A phenylalanine stands out from a loop of the target, a deazaflavin-dependent nitroreductase from Actinomycetota, and rests against the second helix of a 67-residue minibinder. The site extends from this ring across hydrophobic strand residues to the target's N-terminal region.

Target sequence: MTRGIPDAETIKAFNSNIVDEFRANGGKVGGPFAGSDLLLLTTTGAKSGRPRLAPLVYLRIDGKMFIVGSFAGADVDPAWVHNLRSDARAHVEVGTDAFDVTARELPPAERDELFPKVAAAAAGFGDYQARTSRVIPLFELQRA

Starting binder sequence: VEEIRRRIRRAFRMFMRALRQLERMYETGDKDRNLWASLLFEFFDLAANLEMLFDQLEEAEAEAAAQ

This is the structural model for those sequences.
Amino acid sequence: MTRGIPDAETIKAFNSNIVDEFRANGGKVGGPFAGSDLLLLTTTGAKSGRPRLAPLVYLRIDGKMFIVGSFAGADVDPAWVHNLRSDARAHVEVGTDAFDVTARELPPAERDELFPKVAAAAAGFGDYQARTSRVIPLFELQRA
Amino acid sequence: VEEIRRRIRRAFRMFMRALRQLERMYETGDKDRNLWASLLFEFFDLAANLEMLFDQLEEAEAEAAAQ
């Protein structure tokens, strides 16, 4: 990585390289990311209406797939959260599979019940929730 | 415009910090699976948000130039 603040092309190139590697290698990305549980999520941009593709870490809990809007404990949600709240339909690539989903945001009681299992899967999440006033959202990816 | 730039600077610092920690764990063979998972979540959320923030900056700059 170079010194300084990146431009848009640098970030887009990074994301593009991850997507290319994911697709070429059966959903696997190597190096520092080797062994990670990644999917590619395509949402509809809430402002632009255009497809937005992003690699994300996902969790399997009780046979269901979840994605977590932790954003490192920041006080704003990640962009994909806003996109899914605007249009819950999305496309998922995981491993060699590709399918459409409806992304269900968990209601507060259900989210609170599940969050200890999320925190057990990744040690920073309890700390992230403590650092922010926003409730970290959980979305279940339900195959359409 | 200037608020969006501040968000980009902060997000980029966090992105780079997370990436450097991931690279360090990889190079040293650090097996702390829970720290690694936390850094992965953070890193990929930051990468996606930086792309969105740059799009927002471009839009804001275009609006300012049109006024």

The structures described here are computed rather than measured, so every effect on binding should be read as a prediction. All changes are to the binder, and each variant is made from and compared with the parent sequence, the best design up to that point.

## Variant 1: A47L

A47L enlarges binder Ala47 on helix 2, which only grazes target Ile11, Phe14 and Asn15. The change is predicted to stabilize the complex and is carried forward. The leucine packs against target Asn15, and binder Leu19 gains target Phe14. Better filling of the space beside this target helix probably outweighs a lost salt bridge between binder Asp55 and target Lys12.

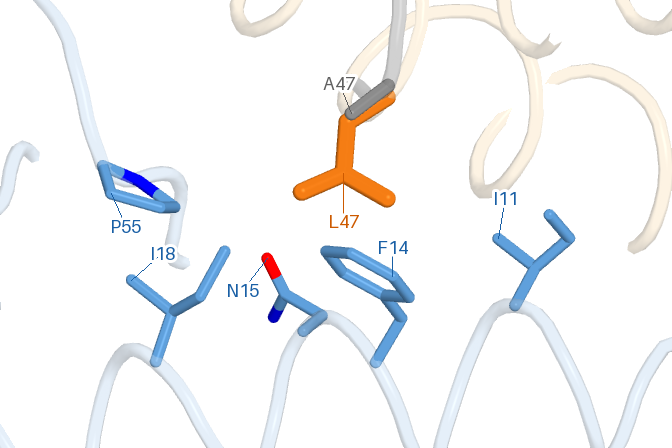
A47L, with the old side chain in gray, the new one in orange, and target residues including Ile11, Phe14 and Asn15 in blue. The close-ups each come from a single predicted structure, whose polar contacts are dashed; the text follows the consensus of the predictions, so the two can differ.

## Variant 2: A48L and N49M

A48L replaces an alanine at the edge of target Ala54. N49M replaces an asparagine that meets target Phe71 and Pro78 and hydrogen-bonds to the Ala79 backbone. By the model, this variant is more likely to bind, and it becomes the parent sequence. Both new side chains lie against target Phe71, while binder Asp45 gains a hydrogen bond to the backbone of target Ala72. Burying the aromatic ring plausibly helps, though neither change can be credited alone.

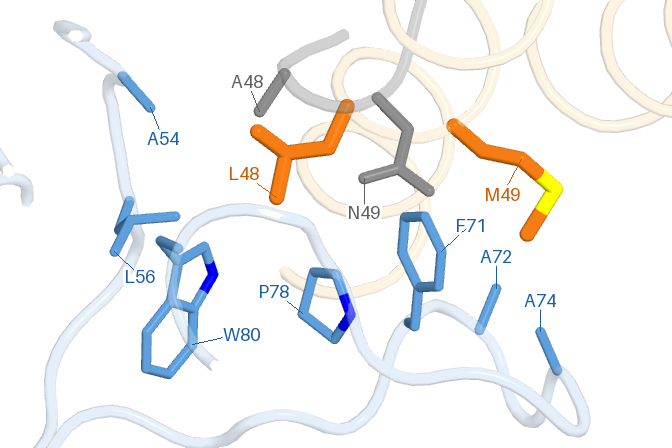
A48L and N49M with target Ala54, Phe71, Pro78 and Trp80.

## Variant 3: L22A and F43P

L22A shortens a helix 1 leucine that brushes target Pro32 and Phe33, and F43P removes a helix 2 ring from target Ile18 and Phe33. The pair is predicted to be very harmful and is dropped. The alanine meets target Pro32, and the proline retains only Phe33. Proline lacks the backbone NH that a helix needs, so distortion is a likely cause, although the effects are not separated.

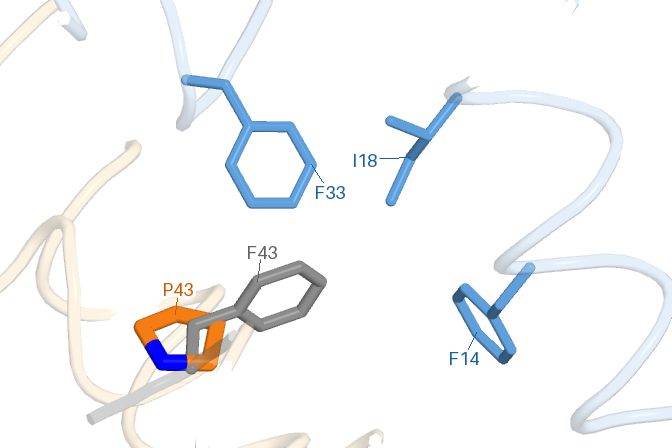
F43P with target Phe14, Ile18 and Phe33.

## Variant 4: D45L

D45L replaces binder Asp45, which hydrogen-bonds to target Ser70 and the backbone of Phe71 and Ala72. The change is expected to hurt greatly, so aspartate stays. Leucine sits against target Gly69, Ser70 and Phe71 without those bonds, probably covering polar loop groups while leaving them unpartnered.

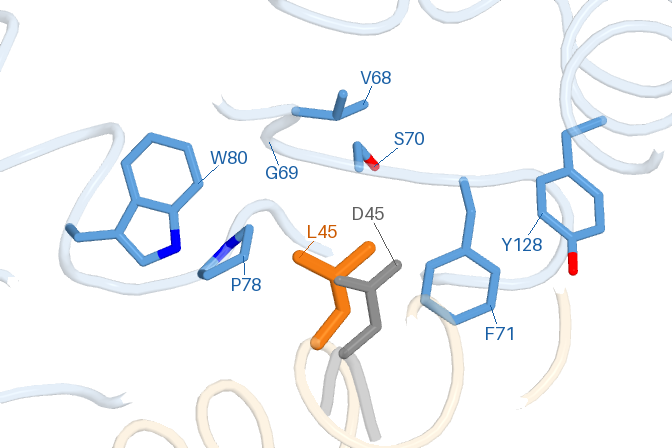
D45L with target Gly69, Ser70 and Phe71.

## Variant 5: L22I and D45E

L22I reshapes the leucine near target Pro32 and Phe33, while D45E lengthens the acid bonded to the target's Ser70 loop. Together they are predicted to destabilize the complex severely, and neither is kept. Isoleucine packs against its neighbors and glutamate preserves the hydrogen bonds, so the contacts explain little. The longer acid may displace helix 2, where binder Phe43 loses target Ile18, but L22I could also contribute.

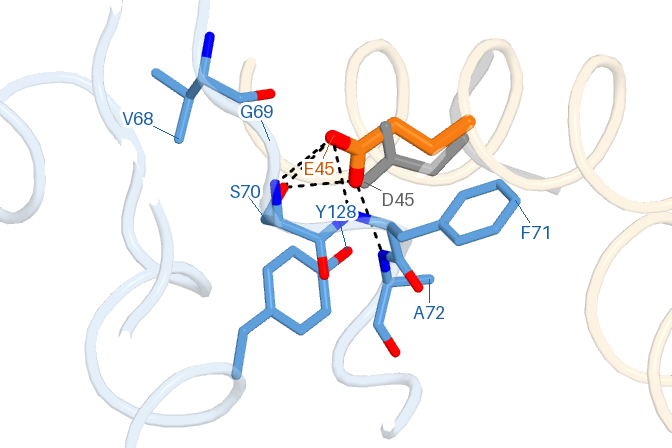
D45E with target Ser70, Phe71 and Ala72.

## Variant 6: L50A and E51R

L50A trims a helix 2 leucine resting on target Ile11, and E51R reverses a charge lying loosely beside target Ile11 and Asn15. This variant is far less likely to bind, by the model, and is set aside. Its placement on the target is too uncertain to assign contacts. Lost hydrophobic cover or repulsion from target Lys12 could be responsible.

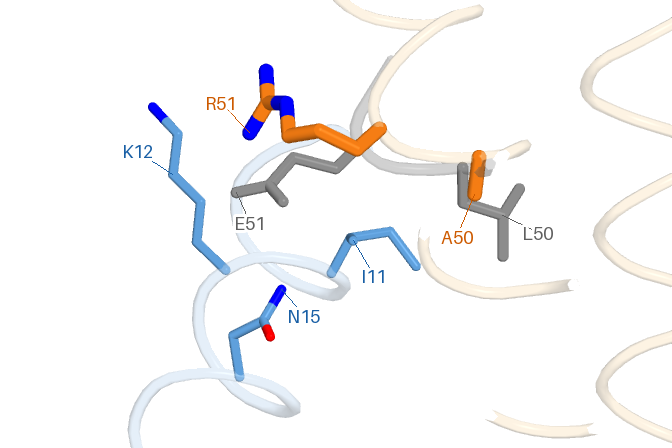
L50A and E51R laid onto the parent sequence's pose, with target Ile11, Lys12 and Asn15.

## Variant 7: L19F

L19F puts a ring in place of a helix 1 leucine that contacts target Phe14. Predicted binding is about the same, and the parent sequence stands. The phenylalanine meets target Phe33 instead, apparently trading one hydrophobic contact for another.

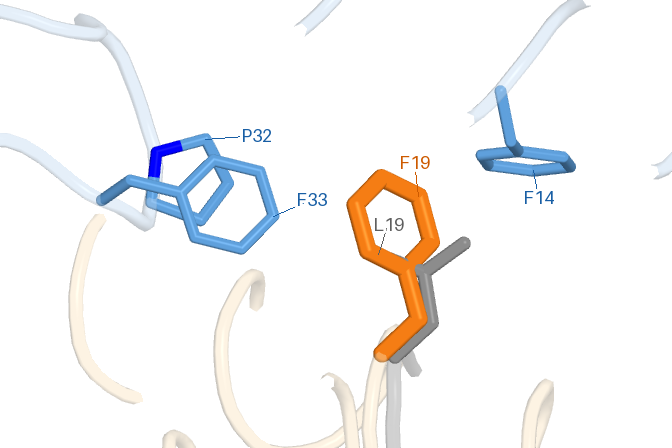
L19F with target Phe14, Pro32 and Phe33.

## Variant 8: F41Y and M49I

F41Y adds a hydroxyl to the helix 2 ring lodged among target Val57, Leu59, Ala122 and Phe125. M49I replaces a methionine on target Phe71. The pair is predicted to be harmless but offers no gain and is not adopted. Both positions retain their partners, suggesting that similar hydrophobic side chains serve equally well.

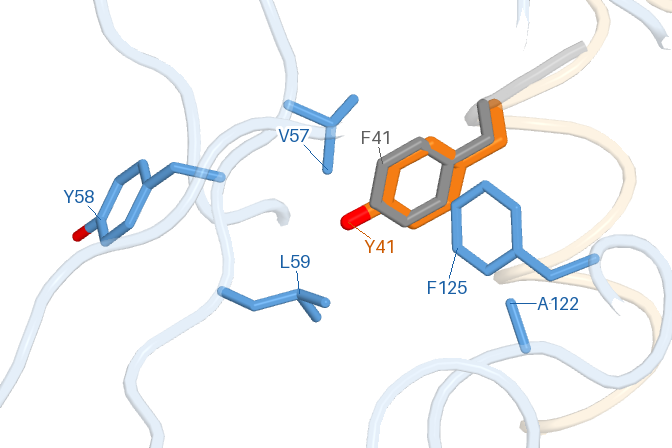
F41Y with target Val57, Leu59, Ala122 and Phe125.

## Variant 9: D45N

D45N turns the carboxylate held by the target's Ser70 loop into an amide of similar size. It is expected to hurt and is discarded. Asparagine keeps the hydrogen bond to target Ser70 but loses those to the backbone. The loop probably prefers a charged group whose oxygens can both accept hydrogen bonds.

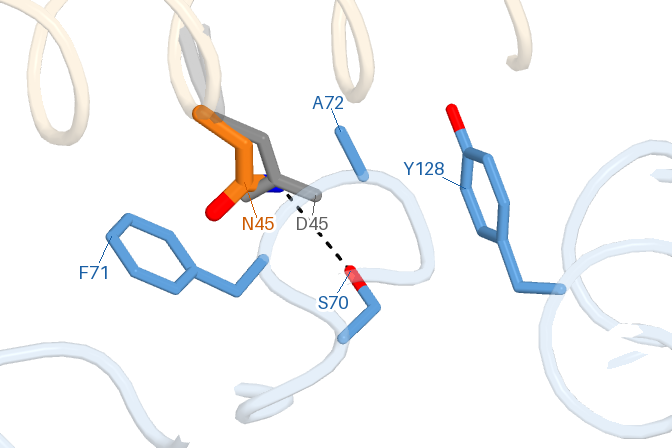
D45N with target Ser70, Phe71 and Ala72.

## Variant 10: R5K

R5K alters binder Arg5, early in helix 1, which has no consistent target contact. The model finds binding about equally likely, and arginine remains. Lysine reaches target Ile5 and preserves the charge, but this peripheral contact seems to add little.

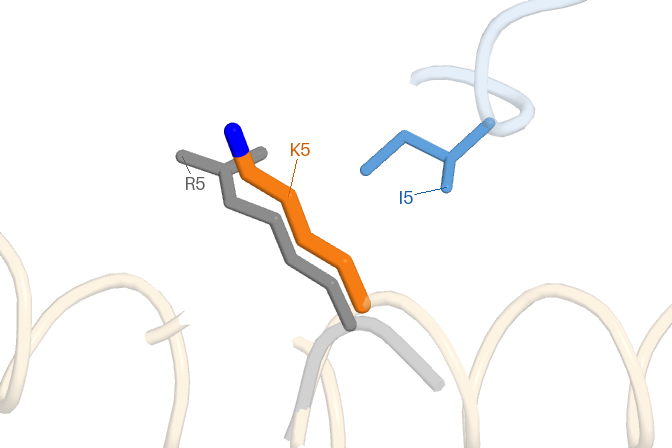
R5K with target Ile5.

## Variant 11: R9F

R9F replaces a helix 1 arginine that skims target Ile5. The change is expected neither to help nor to hurt and is not retained. The ring lies against target Gly4 and Ile5, a stretch perhaps too exposed to reward extra packing.

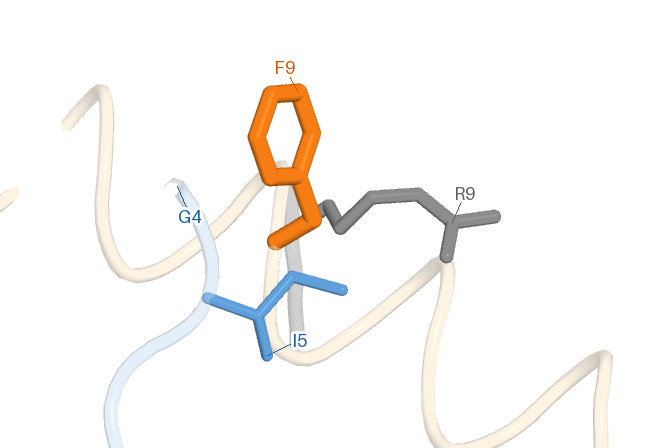
R9F with target Gly4 and Ile5.

## Variant 12: R9V and W36Y

R9V shortens the same arginine near target Ile5. W36Y replaces a helix 2 tryptophan that covers target Ala34 through Ser36 and hydrogen-bonds to the Pro32 backbone. Predicted stability hardly moves, leaving the parent sequence in place. Valine contacts target Ile5, and tyrosine bonds to the backbone of target Pro32, Phe33 and Ala34, possibly offsetting the lost packing.

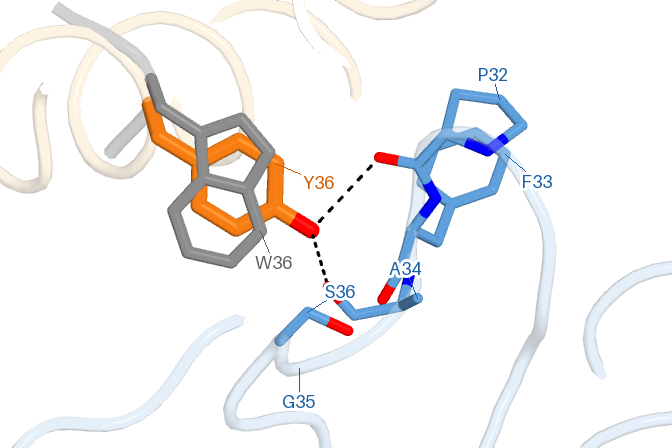
W36Y with target Pro32 through Ser36.

## Variant 13: Y26Q

Y26Q removes a helix 1 ring lying on target Gly31 and Pro32. It is predicted to be harmless, though tyrosine is kept. Glutamine holds the same contacts and adds a hydrogen bond to the target's Gly31 backbone, suggesting that a ring is optional here.

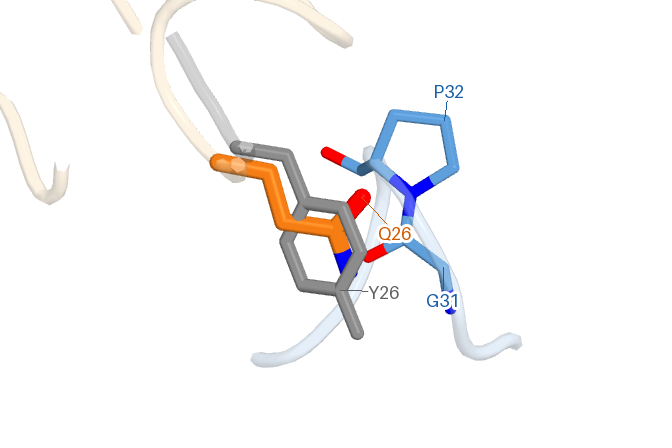
Y26Q with target Gly31 and Pro32.

## Variant 14: R5K and W36R

R5K, at an arginine without a steady partner, accompanies W36R, at the tryptophan on the target's Pro32 loop. The expected effect is neutral, and neither is carried forward. Lysine again touches target Ile5, while the new arginine bonds to the backbone of target Pro32, Phe33 and Ala34. This loop appears to accept quite different hydrogen-bond donors.

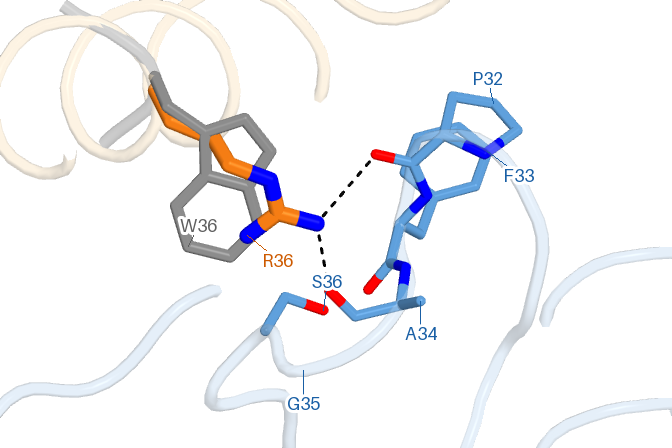
W36R with target Pro32 through Ser36.

## Variant 15: F41Y and M52Y

F41Y modifies the ring among target Val57, Leu59, Ala122 and Phe125, and M52Y replaces a helix 2 methionine on target Phe71. By the model, the variant is about as likely to bind as the parent sequence, which stays. Binder Tyr41 keeps its pocket, and binder Tyr52 reaches target Val76 as well as Phe71. The existing side chains may already provide most of the useful burial.

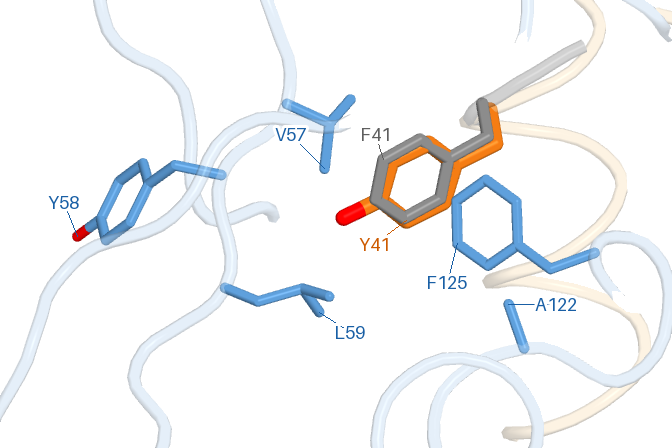
F41Y with target Val57, Tyr58, Leu59, Ala122 and Phe125.

## Variant 16: M14R and F43Y

M14R replaces a helix 1 methionine with no regular target contact, and F43Y adds a hydroxyl to the ring on target Ile18 and Phe33. The combination is predicted to be helpful, and both changes enter the parent sequence. Binder Arg14 hydrogen-bonds to the backbone of target Ala72, despite the nearby positive charge of target Arg131. Binder Tyr43 keeps target Phe33, and binder Asn34 gains a bond to the backbone of target Ala123. The added hydrogen bonds may explain the gain, but neither change is tested alone.

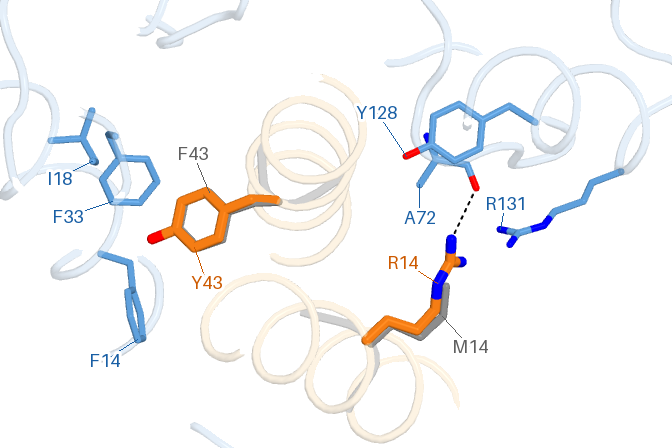
M14R and F43Y with target Ile18, Phe33, Ala72 and Arg131.

## Variant 17: R5F

R5F replaces binder Arg5, now in light contact with target Ile5. It is predicted to destabilize the complex strongly and is rejected. The ring makes equally slight contact, but the binder shifts, and its Ile8 and Phe12 lose target Pro6 and Ile11, respectively. Local contacts do not explain the shift. Since lysine is tolerated, this position may favor a flexible, charged side chain.

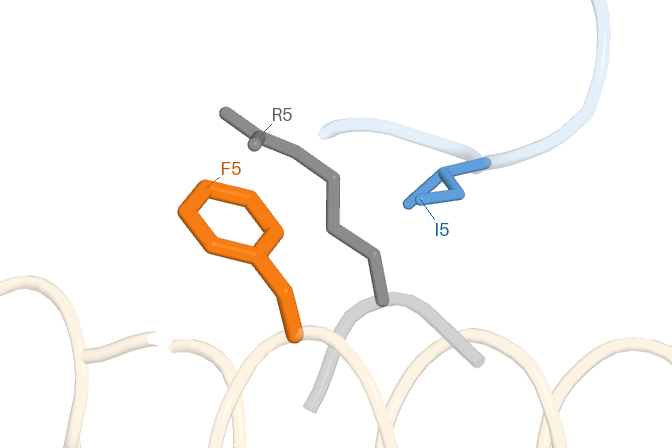
R5F with target Ile5.

## Variant 18: R33E

R33E reverses a charge near the start of helix 2, just within reach of target Gly35. Predicted binding is essentially unchanged, and the parent sequence keeps arginine. Glutamate finds no lasting partner, consistent with a position that mostly faces solvent.

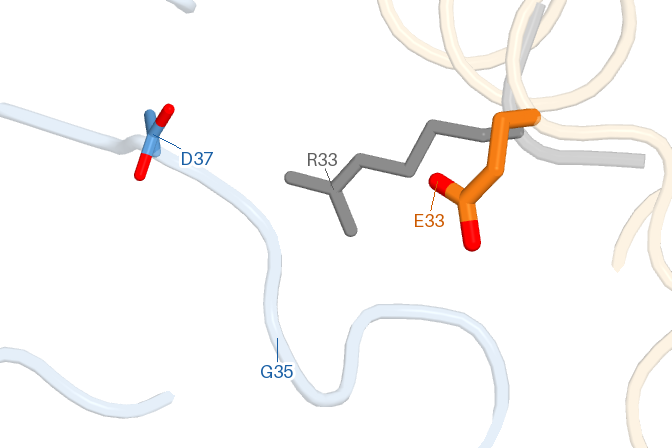
R33E with target Gly35 and Asp37.

## Variant 19: D45T

D45T places a short, branched alcohol where aspartate bonds to target Ser70, Phe71 and Ala72. The change is predicted to be harmful and is not kept. Threonine still touches target Phe71 and Ala72 but forms none of those hydrogen bonds, suggesting that polarity alone is insufficient.

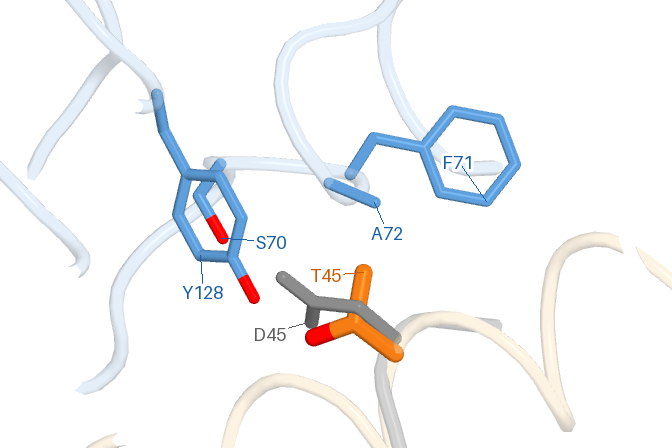
D45T with target Ser70, Phe71 and Ala72.

## What the predictions favor

The best design overall is variant 16, which carries M14R, F43Y, A47L, A48L and N49M. By the model, it is far more likely to bind than the starting sequence, and its interface is predicted with confidence.

Final binder sequence: VEEIRRRIRRAFRRFMRALRQLERMYETGDKDRNLWASLLFEYFDLLLMLEMLFDQLEEAEAEAAAQ

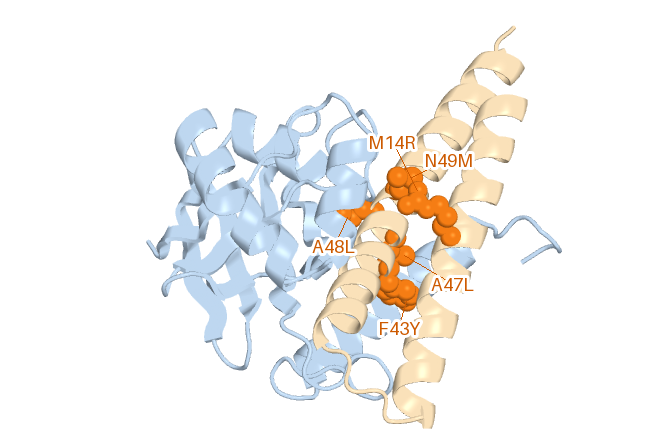
The whole final complex, with the target in pale blue, the binder in pale orange, and side chains that differ from the start as orange spheres.

The predictions favor a largely hydrophobic face on binder helix 2, surrounding a precisely placed aspartate. Binder Asp45 supplies hydrogen-bond acceptors to target Ser70 and the adjoining backbone, and every variant that replaces it fares worse. Nearby, sizable hydrophobic side chains at binder positions 48, 49 and 52 cover target Phe71. Binder Arg14, favored together with Tyr43, reaches the same loop from helix 1.

Elsewhere, the favored binder places an aromatic ring at position 41 among target Val57, Leu59 and Phe125, and rings at 43 and 44 against target Phe33. Binder Leu47, Leu50 and Phe54 line the target's N-terminal helix, although only Leu47 is tested alone. Binder position 36 accepts several large hydrogen-bond donors, and positions 9, 19, 26 and 33 tolerate the changes tried without predicted gain.

The predictions argue against altering the charge or reach of binder Asp45 and against phenylalanine at binder position 5. On the less certain evidence of paired changes, they also disfavor proline within helix 2 and trimming binder Leu50 while making position 51 positive.